# Reading a minibinder's interface with the protease inhibitor Inh

The starting design is a 78-residue minibinder that rests two helices against a loop-rich patch of its target, the protease inhibitor Inh from Burkholderiales.

The target sequence, which may be one domain of the protein: MVKRSVVVSLIACFACTASFAQEPSSLNGNWVAKFPSASGQPREAKLVISNGAGTYQLLAKSRDDPCVGREAPIVISNESSEGFELGILASKALTGCRDSQWQAKRVDDRTYEGVFGDGRKFMLMRQ

The starting design: GLNEEYGFDDEFIREMFERFLGKYGDVEVEFGEVIIFKVSAKSSDLKEVIEKALDFYDYLYYNIGIKNFKIIIEVVDD

Folding the sequences together gives this model.
């Protein structure tokens, strides 16, 4: 007649947290986007993608445009073998700067492409 | 005005035009259904003024979303 001691181990909860290790996204890494601006000027942006998030930085020629040269957070969504969606949250880098959404279509493991709503084309290339 | 449509007041947009182009000469802004931006610049500055005007166009159109405007460069003698 020894039915005593309920031992609730908190160690099992730590073992569950160790199982949170995730596979790296195939999009993880450094990328360069190239596209014409609305006025047709060549533009280049630097992206860092890390597990569905990261940064976007449109490269600046000068300090005049406050929306250029700042790092903006990004959100990757709808990732598939055919492409992904890229949200660029420029309004979080500076109030007044406009958010944008890109639809990227896979060309190969290192290259995506797409078309903006106004018909301009972009290339996104892994570095 | 702009405040109701875009959340910016007219003075902010005037200041941004001055920031991009004000060092080249006199700037004027006429607010209406089409915003008219005018800069008066010397012919010797014209290439640089055109480059900055294209940068300002991209700022308005792409970065903040103002699309109904004209940018006028008036060339004045030295």
């Amino acid at each position: 007649m020894v039915k005593r001691s309920v031992v609730v181990s908190l160690i099992a909860c730590f073992a569950c947290t160790a199982s949170f290790a995730q596979e790296p996204s195939s999009l993880n890494g450094n990328w360069v986007a190239k596209f014409p601006s609305a006025s047709g000027q060549p533009r280049e942006a630097k992206l860092v993608i890390s597990n569905g998030a990261g940064t976007y930085q449109l490269l600046a020629k000068s300090r005049d445009d406050p929306c250029v040269g700042r790092e903006a957070p990004i959100v990757i969504s709808n990732e598939s073998s055919e492409g992904f969606e890229l949200g660029i949250l420029a309004s979080k880098a500076l109030t007044g700067c406009r958010d944008s959404q890109w639809q990227a279509k896979r060309v190969d493991d290192r290259t995506y492409e797409g078309v903006f709503g106004d018909g301009r084309k972009f290339m996104l290339m892994r570095q | 005005g702009l405040n109701e449509e875009y959340g910016f007041d007219d003075e902010f947009i005037r200041e941004m035009f001055e920031r991009f182009l004000g060092k080249y000469g006199d700037v004027e802004v006429e607010f209406g259904e089409v915003i008219i931006f005018k800069v008066s610049a010397k012919s010797s500055d014209l290439k640089e003024v055109i480059e900055k005007a294209l940068d300002f166009y991209d700022y308005l159109y792409y970065n903040i979303g103002i699309k109904n405007f004209k940018i006028i460069i008036e060339v004045v003698d030295d």

All structures and binding changes here are computed predictions, not laboratory observations.

The binder's helix 2 supplies most of the interface. Its L54, D55, Y57, D58 and Y61 face the target stretch from S37 to R43, while its Y59, Y62 and N63 reach target D65 to C67, R98 and R120. From helix 1, binder M16, R19 and F20 meet the target loop running from R63 to P66.

Each mutant makes one replacement in the template, meaning the best design so far, and is compared with it. Replacements always refer to binder residues.

## 1. D55V

Consider D55V, which is predicted to worsen binding sharply. In the template, this helix 2 aspartate hydrogen-bonds to target Q41 and forms a salt bridge with target R43. Valine can do neither, and its branched side chain is also a poor fit for helices. The mutant has no reliable modelled position on the target, so these are likely causes only.

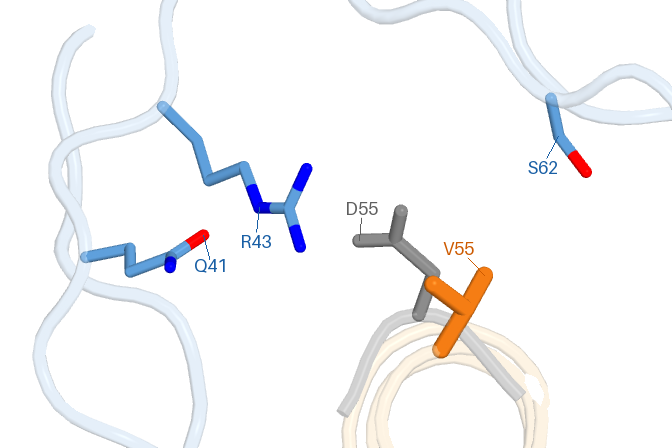
Binder D55V beside target Q41, R43 and S62, with the old side chain in gray, the new one in orange and target residues in blue. Throughout, dashed lines are the polar contacts of just the one model drawn; the text follows the consensus of the predictions, so the two can differ.

## 2. R19A

If R19A goes ahead, the template is expected to remain the better binder by far. R19 reaches from helix 1 to hydrogen-bond with the backbone of target R63 and D64, and lies against the latter. Alanine is too short for that and has no side-chain donor. No dependable arrangement emerges for the mutant, which suggests that the arginine helps anchor helix 1.

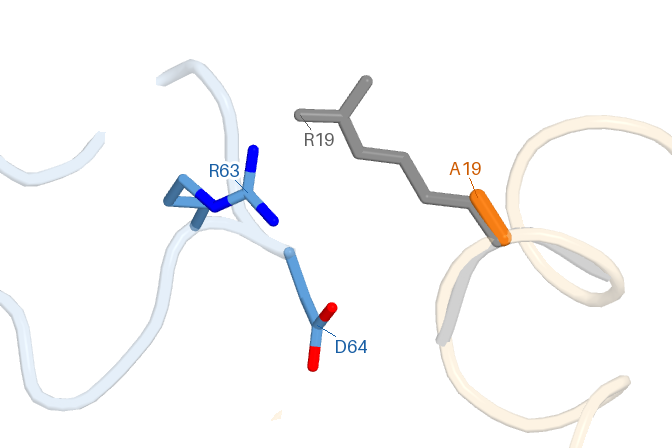
R19A, overlaid on the template's pose, with target R63 and D64.

## 3. N63H

Following N63H, the modelled complex shows greatly improved binding. Histidine keeps what asparagine has at this helix 2 position: a hydrogen bond to target D65, contact with target C67 and a backbone-to-backbone hydrogen bond with target R98. The unchanged contacts do not explain the gain, though the larger ring may fill the space better while remaining polar. This mutant becomes the template.

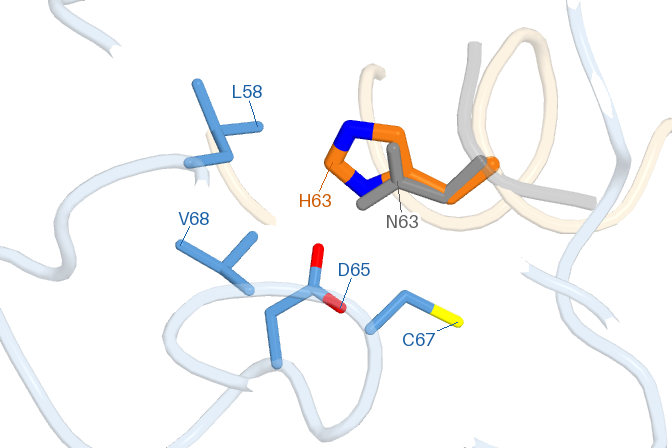
N63H among target L58, D65, C67 and V68.

## 4. I64L

Provided I64L is present, the binder's hold on the target is predicted to loosen. The isoleucine, on helix 2, only grazes target C67, G96 and R98, and leucine grazes G96 alone. Next door, binder H63 loses its hydrogen bond to target D65 and its backbone bond with target R98. Side-chain shape at position 64 may therefore help position its neighbor.

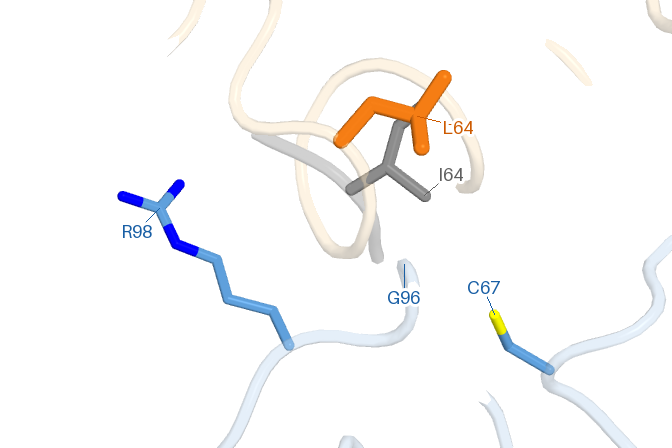
I64L near target C67, G96 and R98.

## 5. Y57K

The Y57K mutant's computed binding falls far short of the template's. The tyrosine, on helix 2, lies against A38 and S39 in a target loop. Such small residues leave room for a broad ring to settle close to the backbone. A flexible, charged lysine probably cannot supply that surface, although the mutant's placement is too uncertain to show what it does.

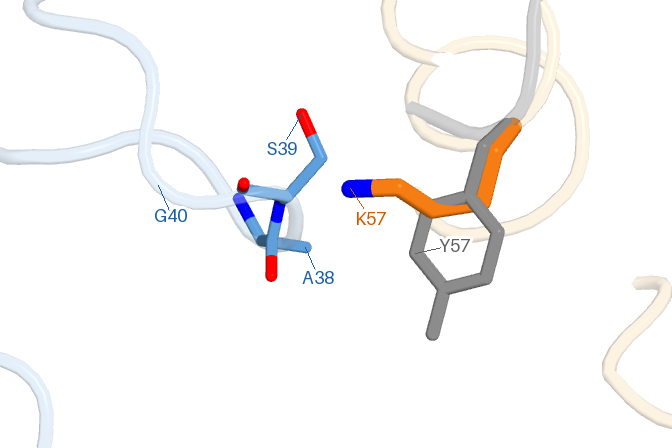
Y57K, overlaid on the template's pose, with target A38, S39 and G40.

## 6. R19E

R19E leaves the binder's predicted hold much looser than the template's. Glutamate cannot donate the hydrogen bonds that arginine offers the backbone of target R63 and D64. It also brings a negative charge toward target D64 and D65. With no trustworthy structure for this complex, lost bonds and added repulsion are both inferences.

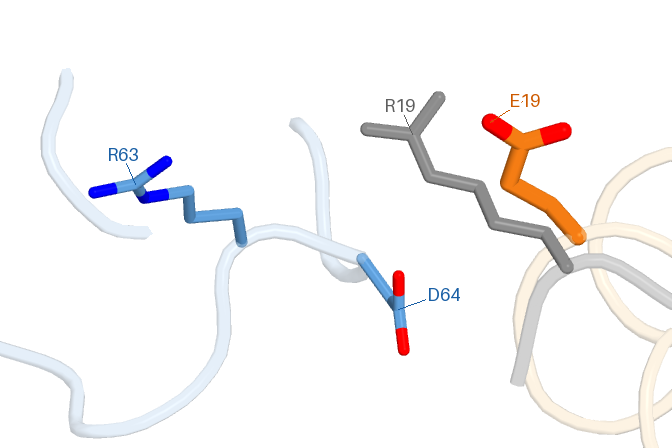
R19E beside target R63 and D64.

## 7. R19N

Consider R19N, which is expected to weaken binding severely. Asparagine can donate hydrogen bonds, but it is much shorter than arginine and uncharged, and the mutant finds no convincing seat on the target. Together with the alanine and glutamate results, this suggests that gripping target R63 and D64 takes a long donor, perhaps helped by positive charge.

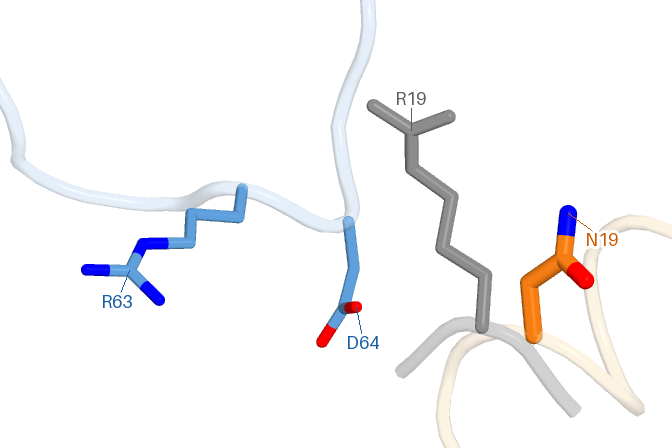
R19N beside target R63 and D64.

## 8. L54K

If L54K is made, the template stays far ahead in predicted binding. The leucine sits on helix 2 and rests against target S39. Lysine trades a compact hydrophobic group for a long chain with a charged tip, which might disturb that fit. The mutant's contacts cannot be assigned reliably, and the leucine's modest role does not explain so large a drop.

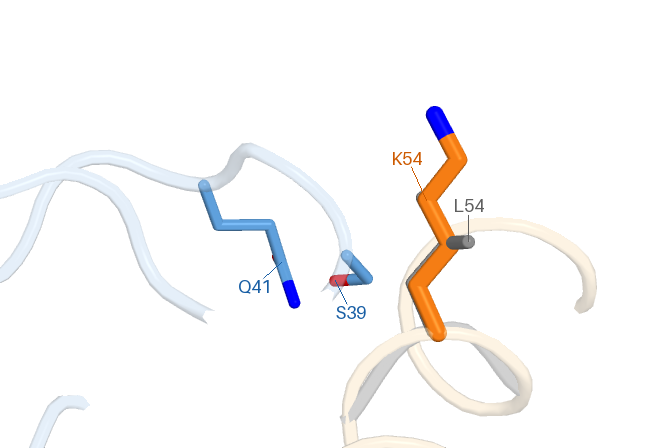
L54K, overlaid on the template's pose, with target S39 and Q41.

## 9. I64D

Following I64D, the complex shows badly impaired binding in the prediction. The isoleucine's light contacts with target C67, G96 and R98 seem little to lose, yet the mutant has no well-defined binding position. Aspartate is short, charged and less favorable within a helix, so it may unsettle the part of helix 2 that presents binder H63.

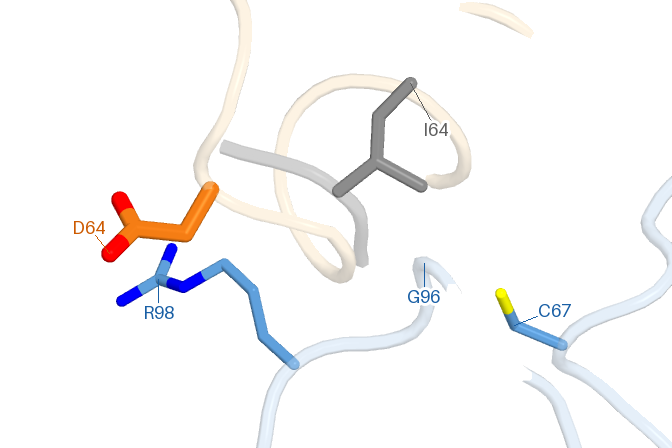
I64D, overlaid on the template's pose, with target C67, G96 and R98.

## 10. D58N

With D58N present, the binder's modelled hold loosens drastically. From helix 2, D58 hydrogen-bonds to target S37, S39 and Q41 and to the backbone of target A38 and S39, and it forms a salt bridge with target R43. Asparagine is nearly the same size, but removes the charge and turns an acceptor into a donor. The mutant's geometry is uncertain, but a site so rich in donors probably prefers a carboxylate.

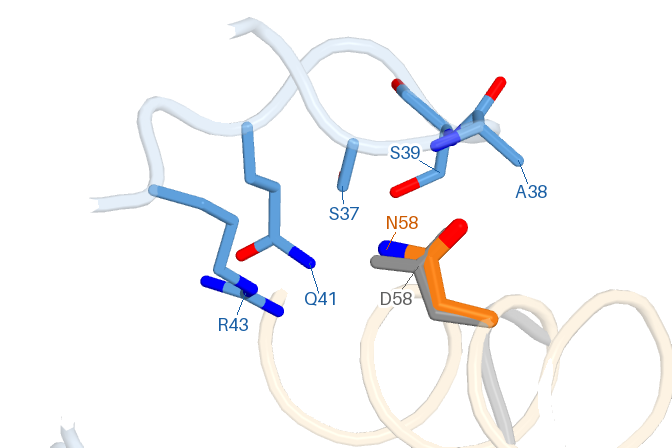
D58N, overlaid on the template's pose, with target S37, A38, S39, Q41 and R43.

## 11. Y57Q

The Y57Q mutant's predicted binding underperforms the template's by a wide margin. Where tyrosine covers target A38 and S39, glutamine merely brushes S39. Binder D58 also loses its hydrogen bond to the backbone of target A38, and a new salt bridge between binder D55 and target K61 does not compensate. As with lysine here, the missing ring is the likely problem.

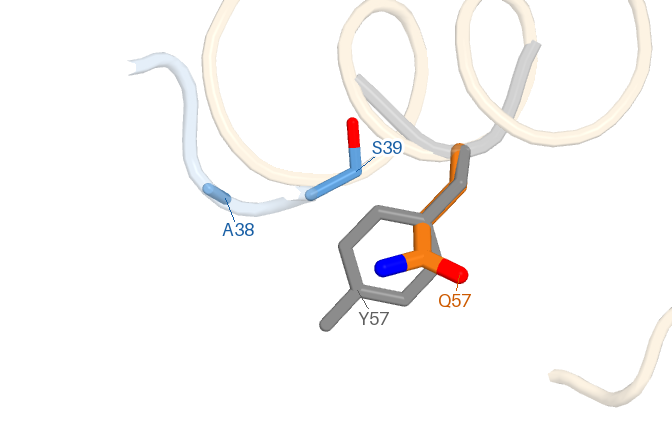
Y57Q next to target A38 and S39.

## 12. K52Y

K52Y leaves the computed hold on the target far looser than the template's. This helix 2 lysine forms a salt bridge with target D64, which binder R19 also contacts. Tyrosine is bulky and neutral, so it cannot preserve the charge pair. That loss is a plausible cause, though where the mutant would sit remains unresolved.

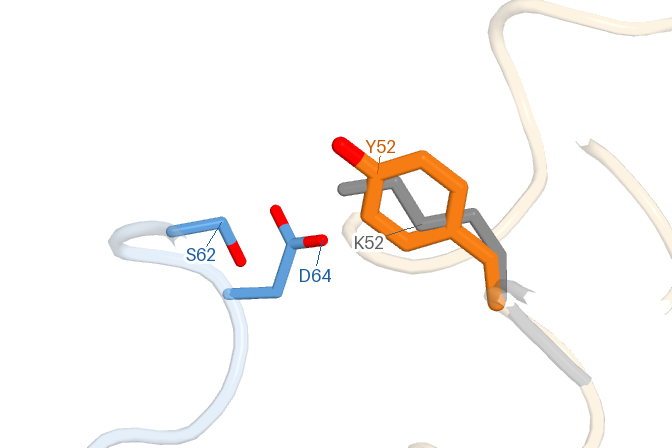
K52Y, overlaid on the template's pose, with target S62 and D64.

## 13. Y62D

Consider Y62D, which is predicted to improve binding greatly. In the current template, this helix 2 tyrosine only skims target A38, R98, S100, W102 and R120. Aspartate nestles against target A38, hydrogen-bonds to its backbone and forms a salt bridge with target R120.

Elsewhere, binder D58 gains contact with target S37 and binder H63 with target L58, while binder D55 loses its salt bridge to target R43. Specific polar pairing appears to suit this spot better than a large, loosely placed ring. The template now carries both N63H and Y62D.

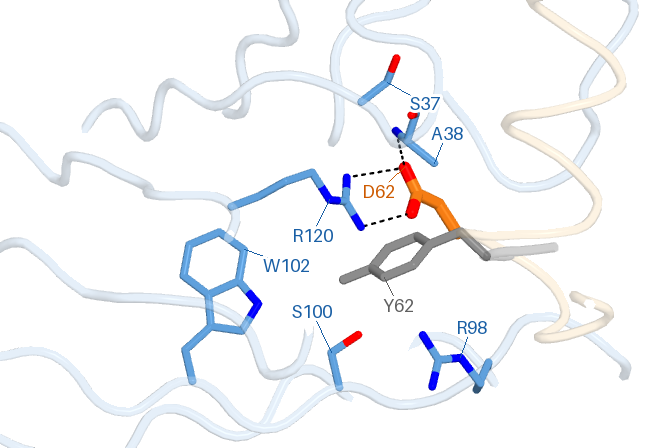
Y62D among target S37, A38, R98, S100, W102 and R120.

## 14. L54K with Y62D present

If L54K goes ahead on this template, the mutant is expected to roughly match it as a binder. Lysine keeps leucine's contact with target S39, adds a backbone hydrogen bond to it and also lies against target Q41. With no clear gain, the template keeps leucine.

The same replacement carries a large predicted cost in mutant 8, and the backgrounds differ only by Y62D. Perhaps the added anchoring from binder D62 lets the interface accommodate the lysine.

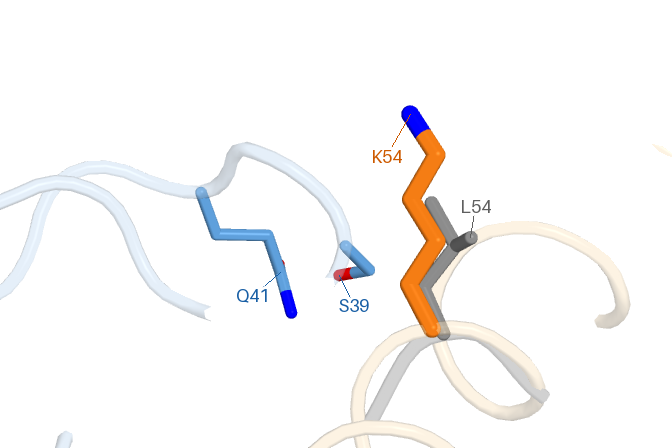
L54K beside target S39 and Q41.

## 15. D58A

Following D58A, the modelled complex shows much weaker binding. Aspartate's hydrogen bonds to target S37, S39, Q41 and the loop backbone disappear, leaving alanine in faint contact with target S37, A38, S39 and R43. Binder H63 also stops resting on target L58. Since asparagine fares badly too, the carboxylate itself seems to be what matters.

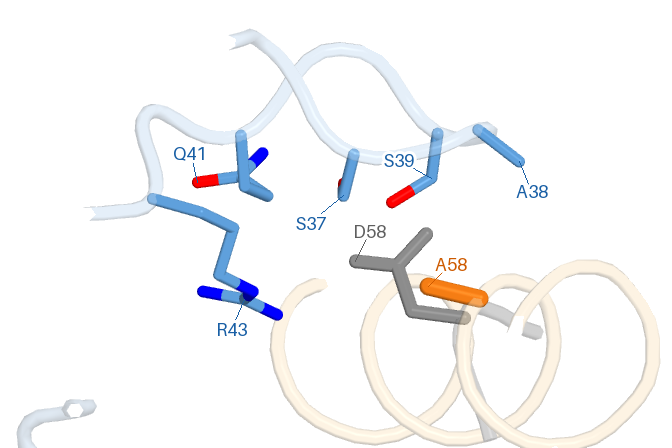
D58A facing target S37, A38, S39, Q41 and R43.

## 16. F20H

Provided F20H is present, the binder's predicted grip stays about the same. Phenylalanine, on helix 1, lies against target D64 and D65, whereas histidine keeps only the D64 contact. Binder D55 meanwhile regains its salt bridge with target R43. A smaller, more polar ring appears acceptable beside this acidic loop, but offers no clear advantage, so the template retains F20.

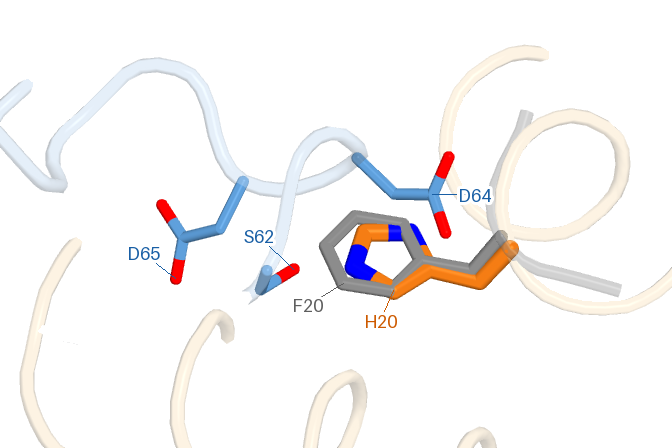
F20H near target S62, D64 and D65.

## 17. D62M

The D62M mutant's computed binding trails far behind the template's. Methionine gives up the salt bridge with target R120 and the hydrogen bond to the backbone of target A38, touching target F116 instead.

Contacts shift along helix 2 as well. Binder D55, Y57 and D58 lose interactions with target Q41, S39 and S37, respectively. In exchange, binder L54 and D58 meet target A38, and binder Y57 hydrogen-bonds to target D118. The aspartate at position 62 may help keep the whole helix aligned.

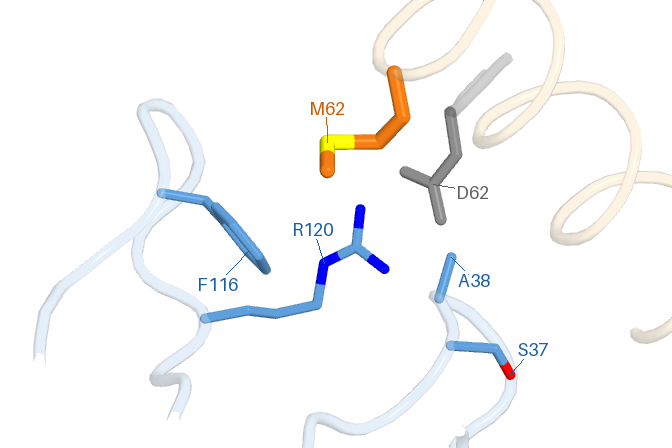
D62M among target S37, A38, F116 and R120.

## 18. Y61K

Y61K leaves the binder's expected hold much looser than the template's. This helix 2 tyrosine sits against target A38. Lysine removes the ring and could bring positive charge near target R120, the partner of binder D62. Either effect might matter, but the mutant cannot be placed securely enough to tell.

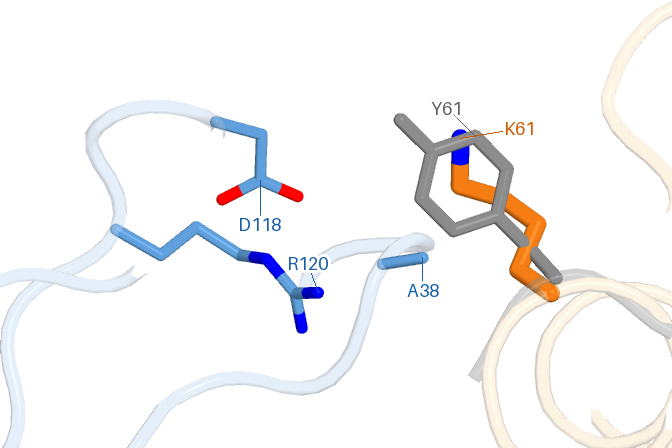
Y61K, overlaid on the template's pose, with target A38, D118 and R120.

## 19. I64E

Consider I64E, which is predicted to worsen binding. Glutamate keeps isoleucine's glancing contacts with target G96 and R98, but not with C67. Binder H63 loses contact with target L58, and binder D55 ends up near the like-charged target D64. As with leucine at this position, the cost may be indirect, arising from how nearby residues are presented.

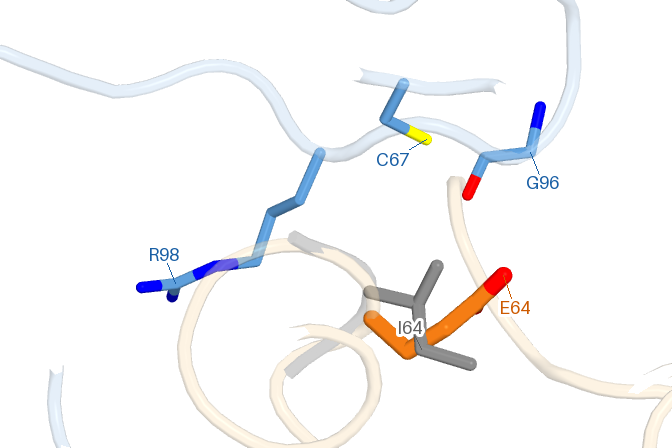
I64E near target C67, G96 and R98.

## The resulting design

The best design overall is mutant 13, which carries N63H and Y62D. It is predicted to bind far better than the starting design, and its interface is modelled with confidence.

Its sequence: GLNEEYGFDDEFIREMFERFLGKYGDVEVEFGEVIIFKVSAKSSDLKEVIEKALDFYDYLYDHIGIKNFKIIIEVVDD

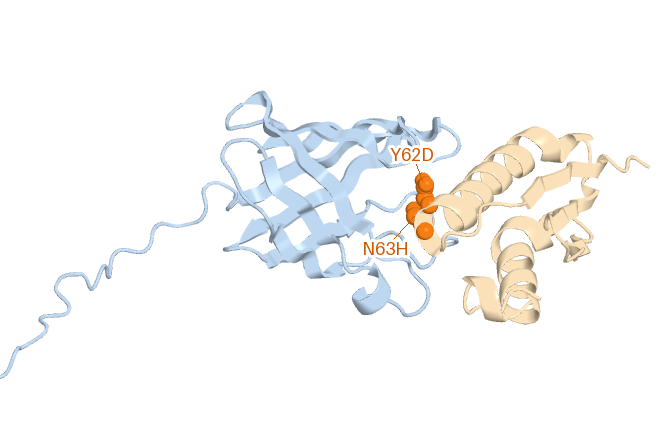
The whole final complex, with the target in pale blue, the binder in pale orange and the side chains introduced by Y62D and N63H as orange spheres.

## What this target wants from a binder

The predictions favor acidic side chains along binder helix 2. D58 is the hydrogen-bonding hub for target S37 to Q41, D62 links the backbone of target A38 with target R120, and D55 pairs with target Q41 and a nearby positive residue, K61 in the final complex. Beside them, the predictions favor tyrosines at binder positions 57 and 61 to cover the target loop around A38.

For the target's acidic loop, they favor arginine at binder position 19 and lysine at 52, both engaging target D64, and histidine at 63, bonding to target D65. Isoleucine is the best residue tried at binder position 64, despite its slight direct contact.

The changes to avoid, on these predictions, are neutralizing the binder's interface aspartates, replacing its R19 or K52, and exchanging its Y57 or Y61 for flexible polar chains. There is more room at binder position 20, which accepts histidine, and at 54, which accepts lysine only in the template that already has D62.